# Mutating a minibinder against an Actinoplanes DNA polymerase ligase N-terminal domain

A leucine on one of the target's strands offers a hydrophobic foothold in a site that also holds loop prolines and several arginines. The target is a DNA polymerase ligase N-terminal domain-containing protein from Actinoplanes, and the sequence used may cover only one domain.

Target: MEPAFVLHDHRKPRPHFDLRLEEDGVLRSWAVPRGLPTDPARNRLAVAVPDHDLDHLTYTDADKSIADIGWWQEEDRNDKRIVFTLHGRDGSHRYALIHTDGVNWLLHRTKEQPR

Starting binder: QQQQQQQQLLAALLNVDIDDDEAFQALAMSLIFSPNSNLDAVVRSFKSPRRRRKFIDFRQDMKEQQRDAEQYILDSEEDQQRSSSRRRRRRRRQ

Modelled complex:
Amino acid sequence: MEPAFVLHDHRKPRPHFDLRLEEDGVLRSWAVPRGLPTDPARNRLAVAVPDHDLDHLTYTDADKSIADIGWWQEEDRNDKRIVFTLHGRDGSHRYALIHTDGVNWLLHRTKEQPR
Amino acid sequence: QQQQQQQQLLAALLNVDIDDDEAFQALAMSLIFSPNSNLDAVVRSFKSPRRRRKFIDFRQDMKEQQRDAEQYILDSEEDQQRSSSRRRRRRRRQ
């Protein structure tokens, strides 16, 4: 019953990543030009893009591969902010997505991390 | 009334703890990507050189990351449109 996530490594139009979180029967999706942040002080842009069908969770092609995959857990949420943990191939990491304006979100790695 | 909201965002940005990177950057992003923001005036509003530099560096970084944003959206819309068209054209349903 755990919702899935995938981080796609995508080559077009330029190299970037796509973060996709399963919710409500679709994949909520953001393009993340520089990938997931590793430093709480260096936040990254996430551009909201249209939802994708669940079949996209494992989709690959010549320009799109899976950089990470697993399940995610919502930790907190309000109208502008989602705090969540990604449980991927190499461990668990906590982030926040903060909506600012239009399609532009801030993707933040929290200082507090799960063990 | 949008002008009042932008002034409130600027006031918050000028007073937020500069070491709270989530809060500082979220406020900065709200101004940077808000339509009709006068970002040169925002830069001139900082009295702290450290806050000003942090804002300028963040603005540049966000603009670089956003460079292809419209193309990411268009590419995703094309994928979604192709999927929807294939489902409709099958015409096999319960």
């Amino acid at each position: 019953m755990e919702p899935a996530f995938v981080l796609h490594d995508h080559r077009k139009p330029r190299p970037h990543f796509d973060l996709r979180l399963e919710e409500d029967g679709v994949l909520r999706s953001w393009a993340v030009p520089r990938g997931l942040p590793t430093d709480p002080a260096r936040n990254r842009l996430a551009v909201a893009v249209p939802d994708h069908d669940l079949d996209h969770l494992t989709y690959t092609d010549a320009d799109k591969s899976i950089a990470d995959i697993g399940w995610w857990q919502e930790e907190d949420r309000n109208d502008k902010r989602i705090v969540f943990t990604l449980h991927g191939r190499d461990g668990s990491h906590r982030y926040a997505l903060i909506h600012t304006d239009g399609v532009n979100w801030l993707l933040h790695r929290t200082k507090e991390q799960p063990r | 009334q949008q002008q009042q909201q932008q002034q409130q965002l600027l006031a918050a940005l000028l007073n937020v703890d500069i070491d709270d990177d989530e809060a500082f950057q979220a406020l900065a992003m709200s101004l940077i990507f808000s339509p009709n923001s006068n970002l040169d005036a925002v830069v001139r509003s900082f009295k702290s050189p450290r806050r000003r530099r942090k804002f300028i560096d963040f603005r540049q970084d966000m603009k670089e990351q956003q460079r292809d944003a419209e193309q990411y959206i268009l590419d995703s819309e094309e994928d979604q449109q192709r999927s929807s068209s294939r489902r409709r054209r099958r015409r096999r349903r319960q």

The 94-residue binder meets the target mainly through its second and fourth helices. All structures and changes in binding described here are computed, not measured.

## 1. M29L and S30K

In the M29L/S30K mutant, predicted recognition of the target is improved over the starting design. Both positions lie in binder helix 2. M29 rests against target T100, N104, W105 and L106, whereas L29 keeps T100 and L106 and trades the others for L45. K30 packs against target T100, which S30 only grazes.

Branched leucine may fit well between the target's leucines, but neither mutation is tested alone. Both are carried forward.

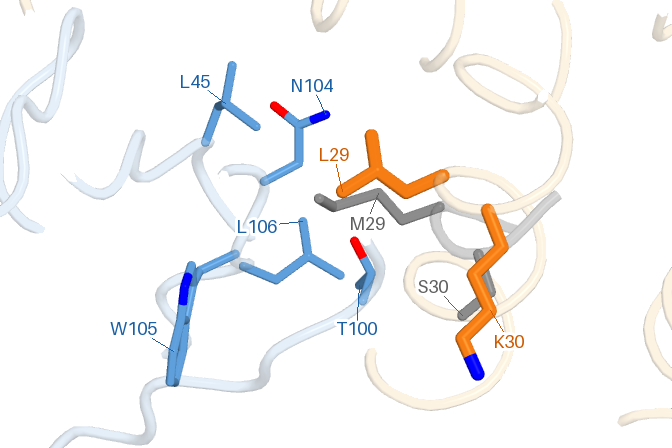
M29L and S30K near target L45, T100, N104, W105 and L106, with old side chains gray, new ones orange and target residues blue. Each close-up shows one of several predicted models, with close polar atoms joined by dashes; the discussion ignores those that don't recur across predictions.

## 2. Y72I

For Y72I, predicted binding is much lower than for the best design so far. In helix 4, Y72 spans target P13, H16, A31, P33 and V47. Isoleucine retains the middle of this patch but loses P13 and V47, and binder Q66, D68 and I73 also lose contacts. A broad aromatic ring probably covers this proline-rich surface better than a compact aliphatic group.

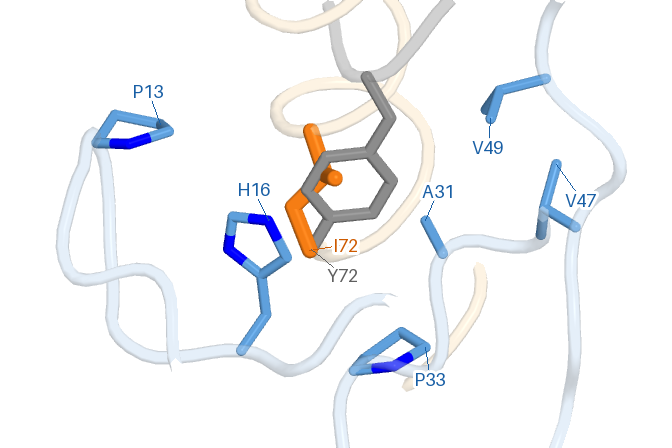
Y72I with target P13, H16, A31, P33, V47 and V49.

## 3. Q65M

Introducing Q65M sharply lowers predicted affinity. Q65, in helix 4, lies against target P33, R34 and L45 and hydrogen-bonds to the L45 backbone. The mutant cannot be placed on the target with confidence. Methionine has similar reach but no amide, which suggests that the polar tip matters.

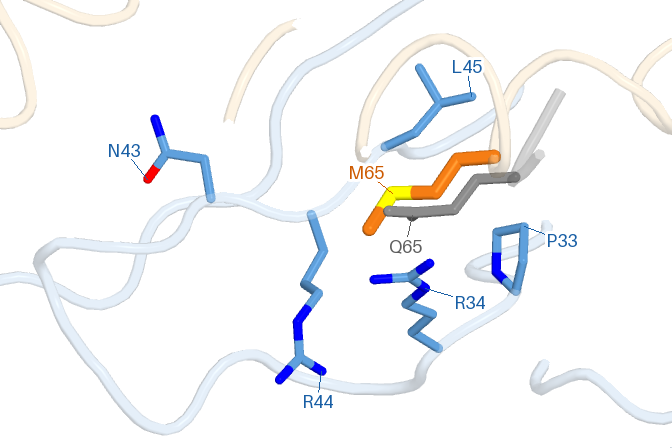
Q65M with target P33, R34, N43, R44 and L45.

## 4. Q65Y

If Q65Y is applied to the binder, binding is expected to fall steeply. No reliable binding arrangement emerges. Tyrosine can form hydrogen bonds, but its rigid ring is unlikely to put the hydroxyl where the glutamine amide meets the backbone of target L45.

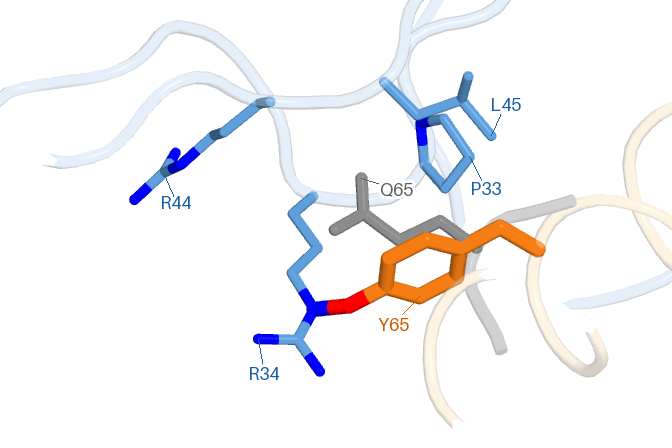
Q65Y with target P33, R34, R44 and L45.

## 5. Q65R

Q65R is flagged for a possible large loss of predicted affinity. The position of the binder is again uncertain. Arginine offers hydrogen-bond donors, but it is longer than glutamine and would bring a positive charge close to target R34. Either property could be responsible.

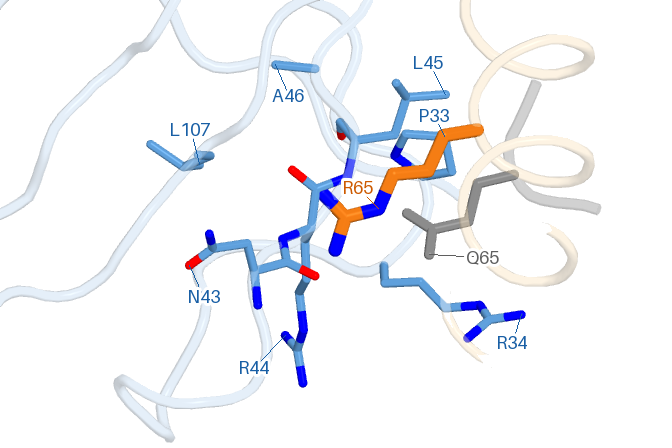
Q65R, laid onto the earlier design's pose, with target P33, R34, N43, R44, L45, A46 and L107.

## 6. F33W

In the F33W mutant, modelled recognition is far poorer than in the best design so far. Both rings pack against target N104 from helix 2. The losses appear in helix 4, where Y72 leaves target V47 and D79 loses its hydrogen bond and packing with target H52. The larger indole may shift how the binder sits.

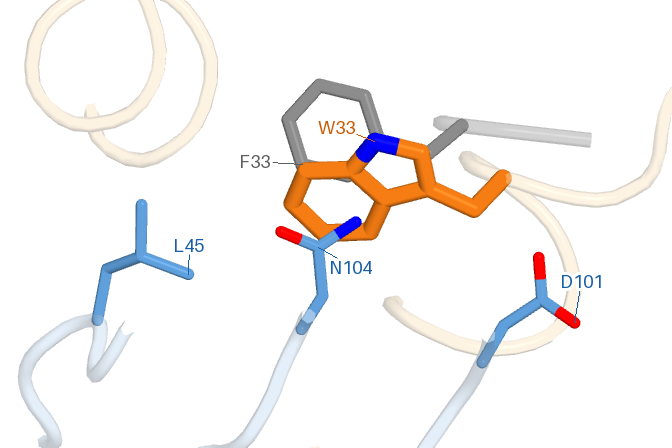
F33W with target L45, D101 and N104.

## 7. A69N and Q80H

For A69N with Q80H, both in helix 4, computed binding is much lower. N69 keeps the alanine's contact with target V47 and adds a hydrogen bond to N104. H80 preserves the glutamine's bond to the target D51 backbone but no longer touches P50. Binder Q66, D68 and Y72 each lose packing as well. The added hydrogen bond does not rescue the pair, and their separate effects are unknown.

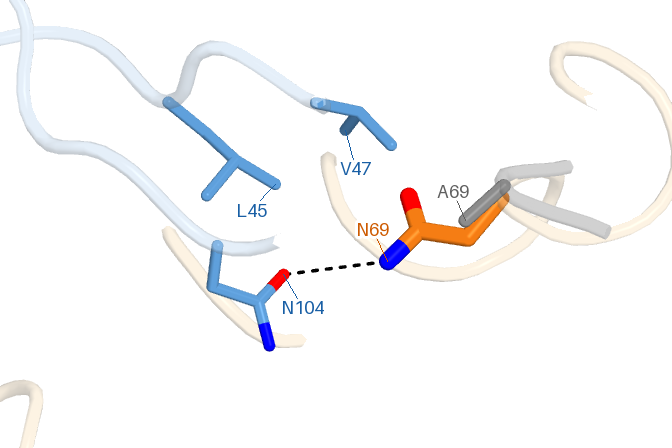
A69N with target L45, V47 and N104.

## 8. F33Y

Introducing F33Y greatly lowers predicted affinity. Tyrosine only brushes target N104, on which phenylalanine rests. Binder D68 also leaves target P13, and D79 again separates from target H52. Together with F33W, this suggests little room for anything larger than phenylalanine.

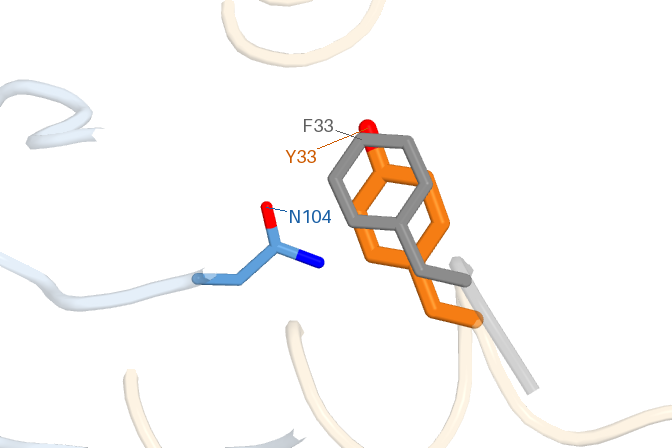
F33Y with target N104.

## 9. L29H

With L29H applied, binding is expected to drop substantially. Histidine hydrogen-bonds to target T100, keeps L106 and reaches N104, but gives up the leucine's contact with L45. Binder Q66 and E77 gain contacts, while F33, D68 and Y72 lose some. A polar ring appears to be a poor exchange for nonpolar packing between target L45 and L106.

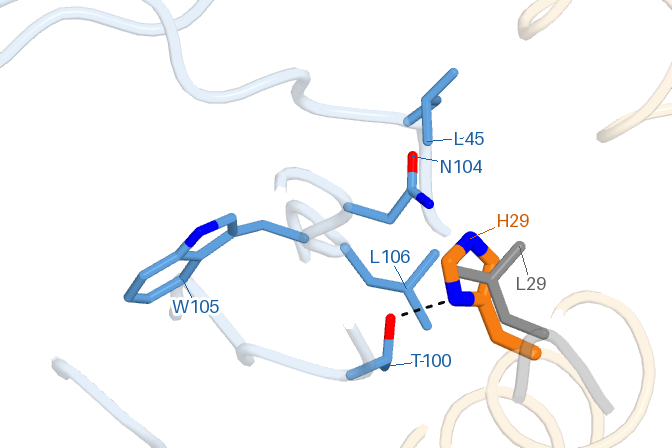
L29H with target L45, T100, N104, W105 and L106.

## 10. Q65W

The prediction flags Q65W for a possible severe loss of affinity. The mutant yields no dependable model of the complex. Tryptophan is probably too bulky to reproduce the fit of glutamine among target P33, R34 and L45, even though it carries a hydrogen-bond donor.

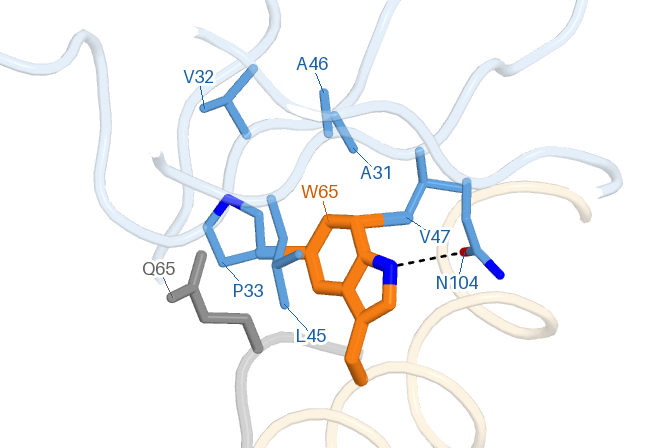
Q65W with target A31, V32, P33, L45, A46, V47 and N104.

## 11. E22Q and Q65M

In the E22Q/Q65M mutant, predicted recognition is far poorer than in the best design so far. E22, in helix 2, forms a salt bridge with target R81 and packs against I98. Glutamine removes that charge, and methionine removes the amide at position 65. The binding geometry is unresolved, as with Q65M alone, so the effect of E22Q cannot be read from this mutant.

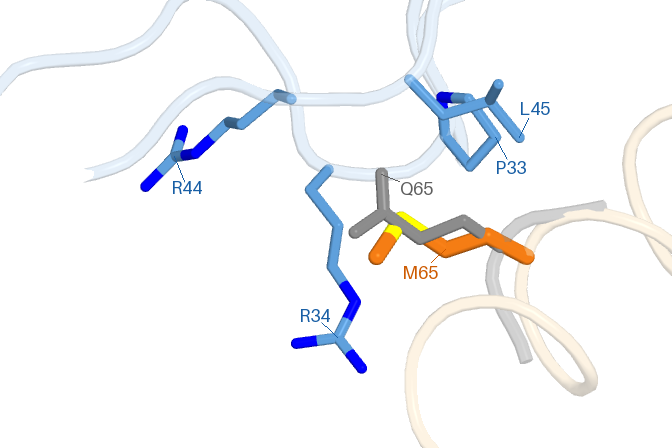
Q65M in the double mutant, with target P33, R34, R44 and L45.

## 12. E22Y

For E22Y, predicted binding is lower. Tyrosine still packs against target I98 but cannot form the salt bridge with R81. Elsewhere, binder E77 gains target P50 and Y72 loses target V47. The missing charge pair is the likeliest cause of the decline.

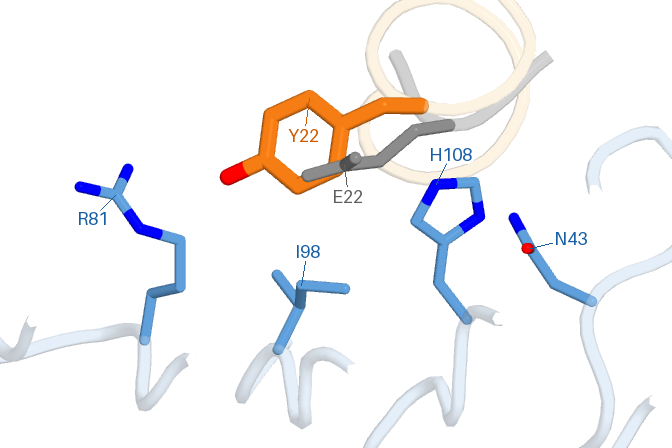
E22Y with target N43, R81, I98 and H108.

## 13. Q25G

Introducing Q25G greatly raises predicted affinity. Q25, in helix 2, hydrogen-bonds to the backbone of target A41 and N43 and to the N43 side chain, while glycine makes only glancing contact with N43 and L106. However, binder D21 now packs against target P40, and backbone hydrogen bonds link D21 to target N43 and binder D19 to target K111. Binder Y72 loses target V47.

Removing the side chain may let the start of helix 2 settle closer to the target loops. Q25G joins M29L and S30K in the best design so far.

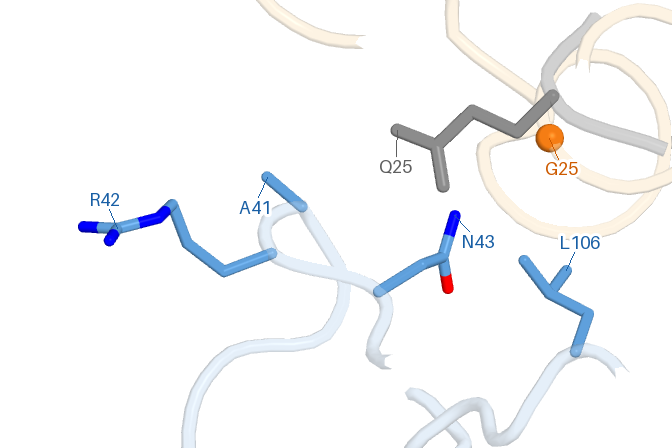
Q25G with target A41, R42, N43 and L106.

## 14. M62D and Q65V

If M62D and Q65V are applied together, binding is predicted to go down sharply. M62, in helix 4, packs against target R44 and L45. Aspartate would put a charge beside that leucine, and valine cannot supply the side-chain hydrogen bond of Q65. No trustworthy pose is obtained, and the loss cannot be assigned to either mutation.

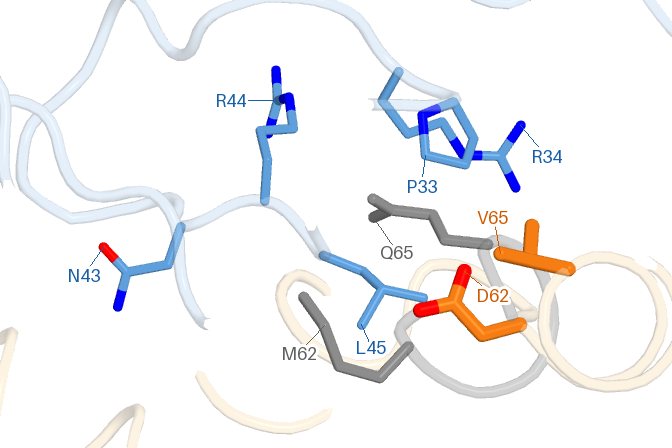
M62D and Q65V with target P33, R34, N43, R44 and L45.

## 15. F33L

F33L is flagged as possibly neutral, with predicted affinity about unchanged. Leucine packs against target N104 as phenylalanine does, and the other contacts hold. The position thus seems to need a moderately sized hydrophobic group, which need not be aromatic. The best design so far retains F33.

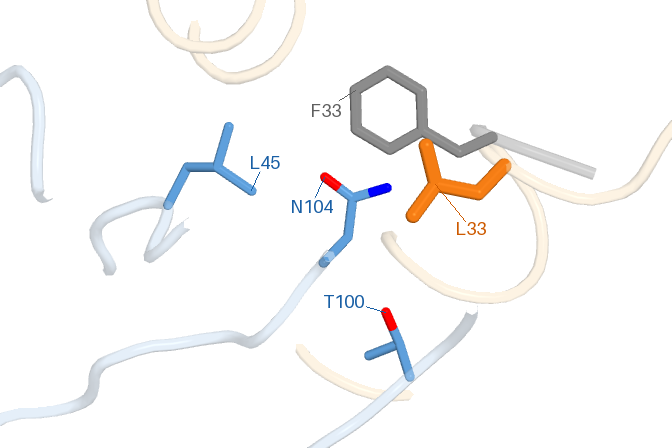
F33L with target L45, T100 and N104.

## 16. Q65N

In the Q65N mutant, modelled recognition is poorer than in the best design so far. Asparagine keeps the contact with target P33 but loses R34, L45 and the backbone hydrogen bond. Binder M62 also leaves target R44. The amide, one methylene shorter, apparently cannot reach its partner, although the penalty is milder than for the other substitutions here.

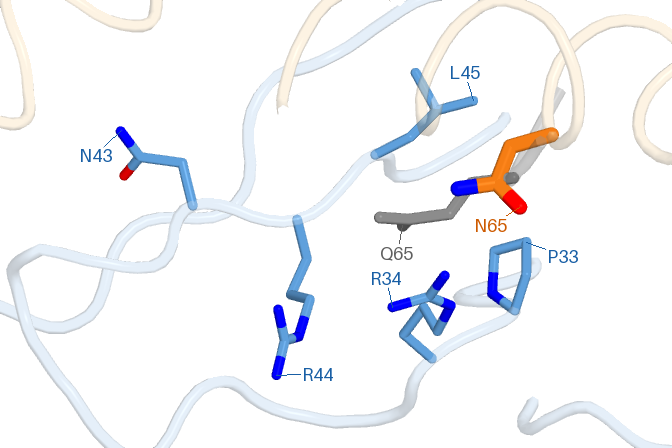
Q65N with target P33, R34, N43, R44 and L45.

## 17. D79T

For D79T, predicted binding is roughly steady. D79, in helix 4, forms a salt bridge with target K64, whereas threonine has no persistent partner. Binder Q65 and Y72 lose target P33 as D68 gains it, S76 leaves target V49, and K30 approaches the like charge of target K80. These contacts do not explain the unchanged outcome, though the salt bridge appears dispensable. D79 is retained.

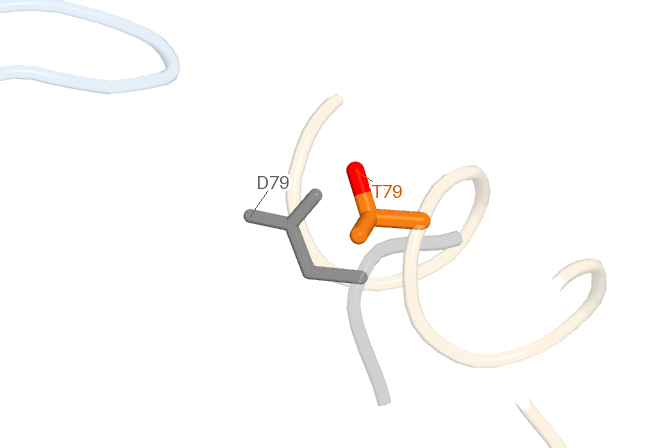
D79T, with the old binder laid onto the new pose and no target residue close enough to draw.

## What the target wants from a binder

The best design overall carries Q25G, M29L and S30K. It is predicted to bind far better than the starting design, with a confidently modelled interface.

Final binder: QQQQQQQQLLAALLNVDIDDDEAFGALALKLIFSPNSNLDAVVRSFKSPRRRRKFIDFRQDMKEQQRDAEQYILDSEEDQQRSSSRRRRRRRRQ

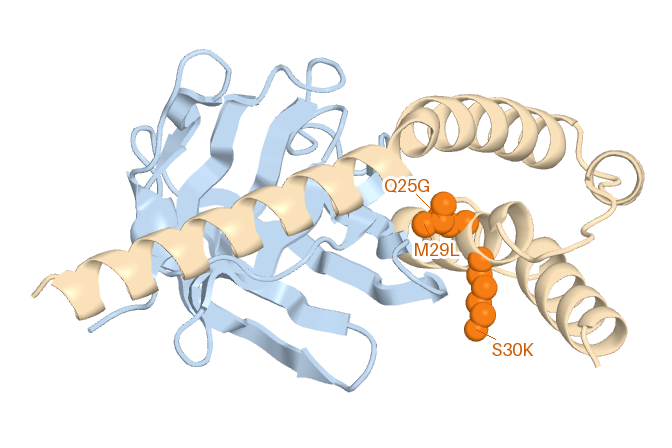
The final complex, with the target pale blue, the binder pale orange and side chains that differ from the start as orange spheres.

On binder helix 4, the predictions favor glutamine at position 65, whose length and amide suit the backbone of target L45. Every replacement tried there fares worse. They also favor a broad ring at 72, where tyrosine covers target P13, H16, A31 and P33. Binder M62 packs beside target L45, and D61, E64 and D68 pair with target R34 and R14, although none of these is tested alone.

On helix 2, the predictions favor an acid at 22 facing target R81, glycine at 25 and a nonpolar side chain at 29 between target L45 and L106, with leucine adopted there alongside K30. Phenylalanine or leucine serves at 33.

The models argue against larger rings at 33, histidine at 29 and isoleucine at 72. They also caution against judging a design by individual polar contacts: a new hydrogen bond can accompany a large predicted loss, and removing a hydrogen-bonding side chain can bring a large predicted gain.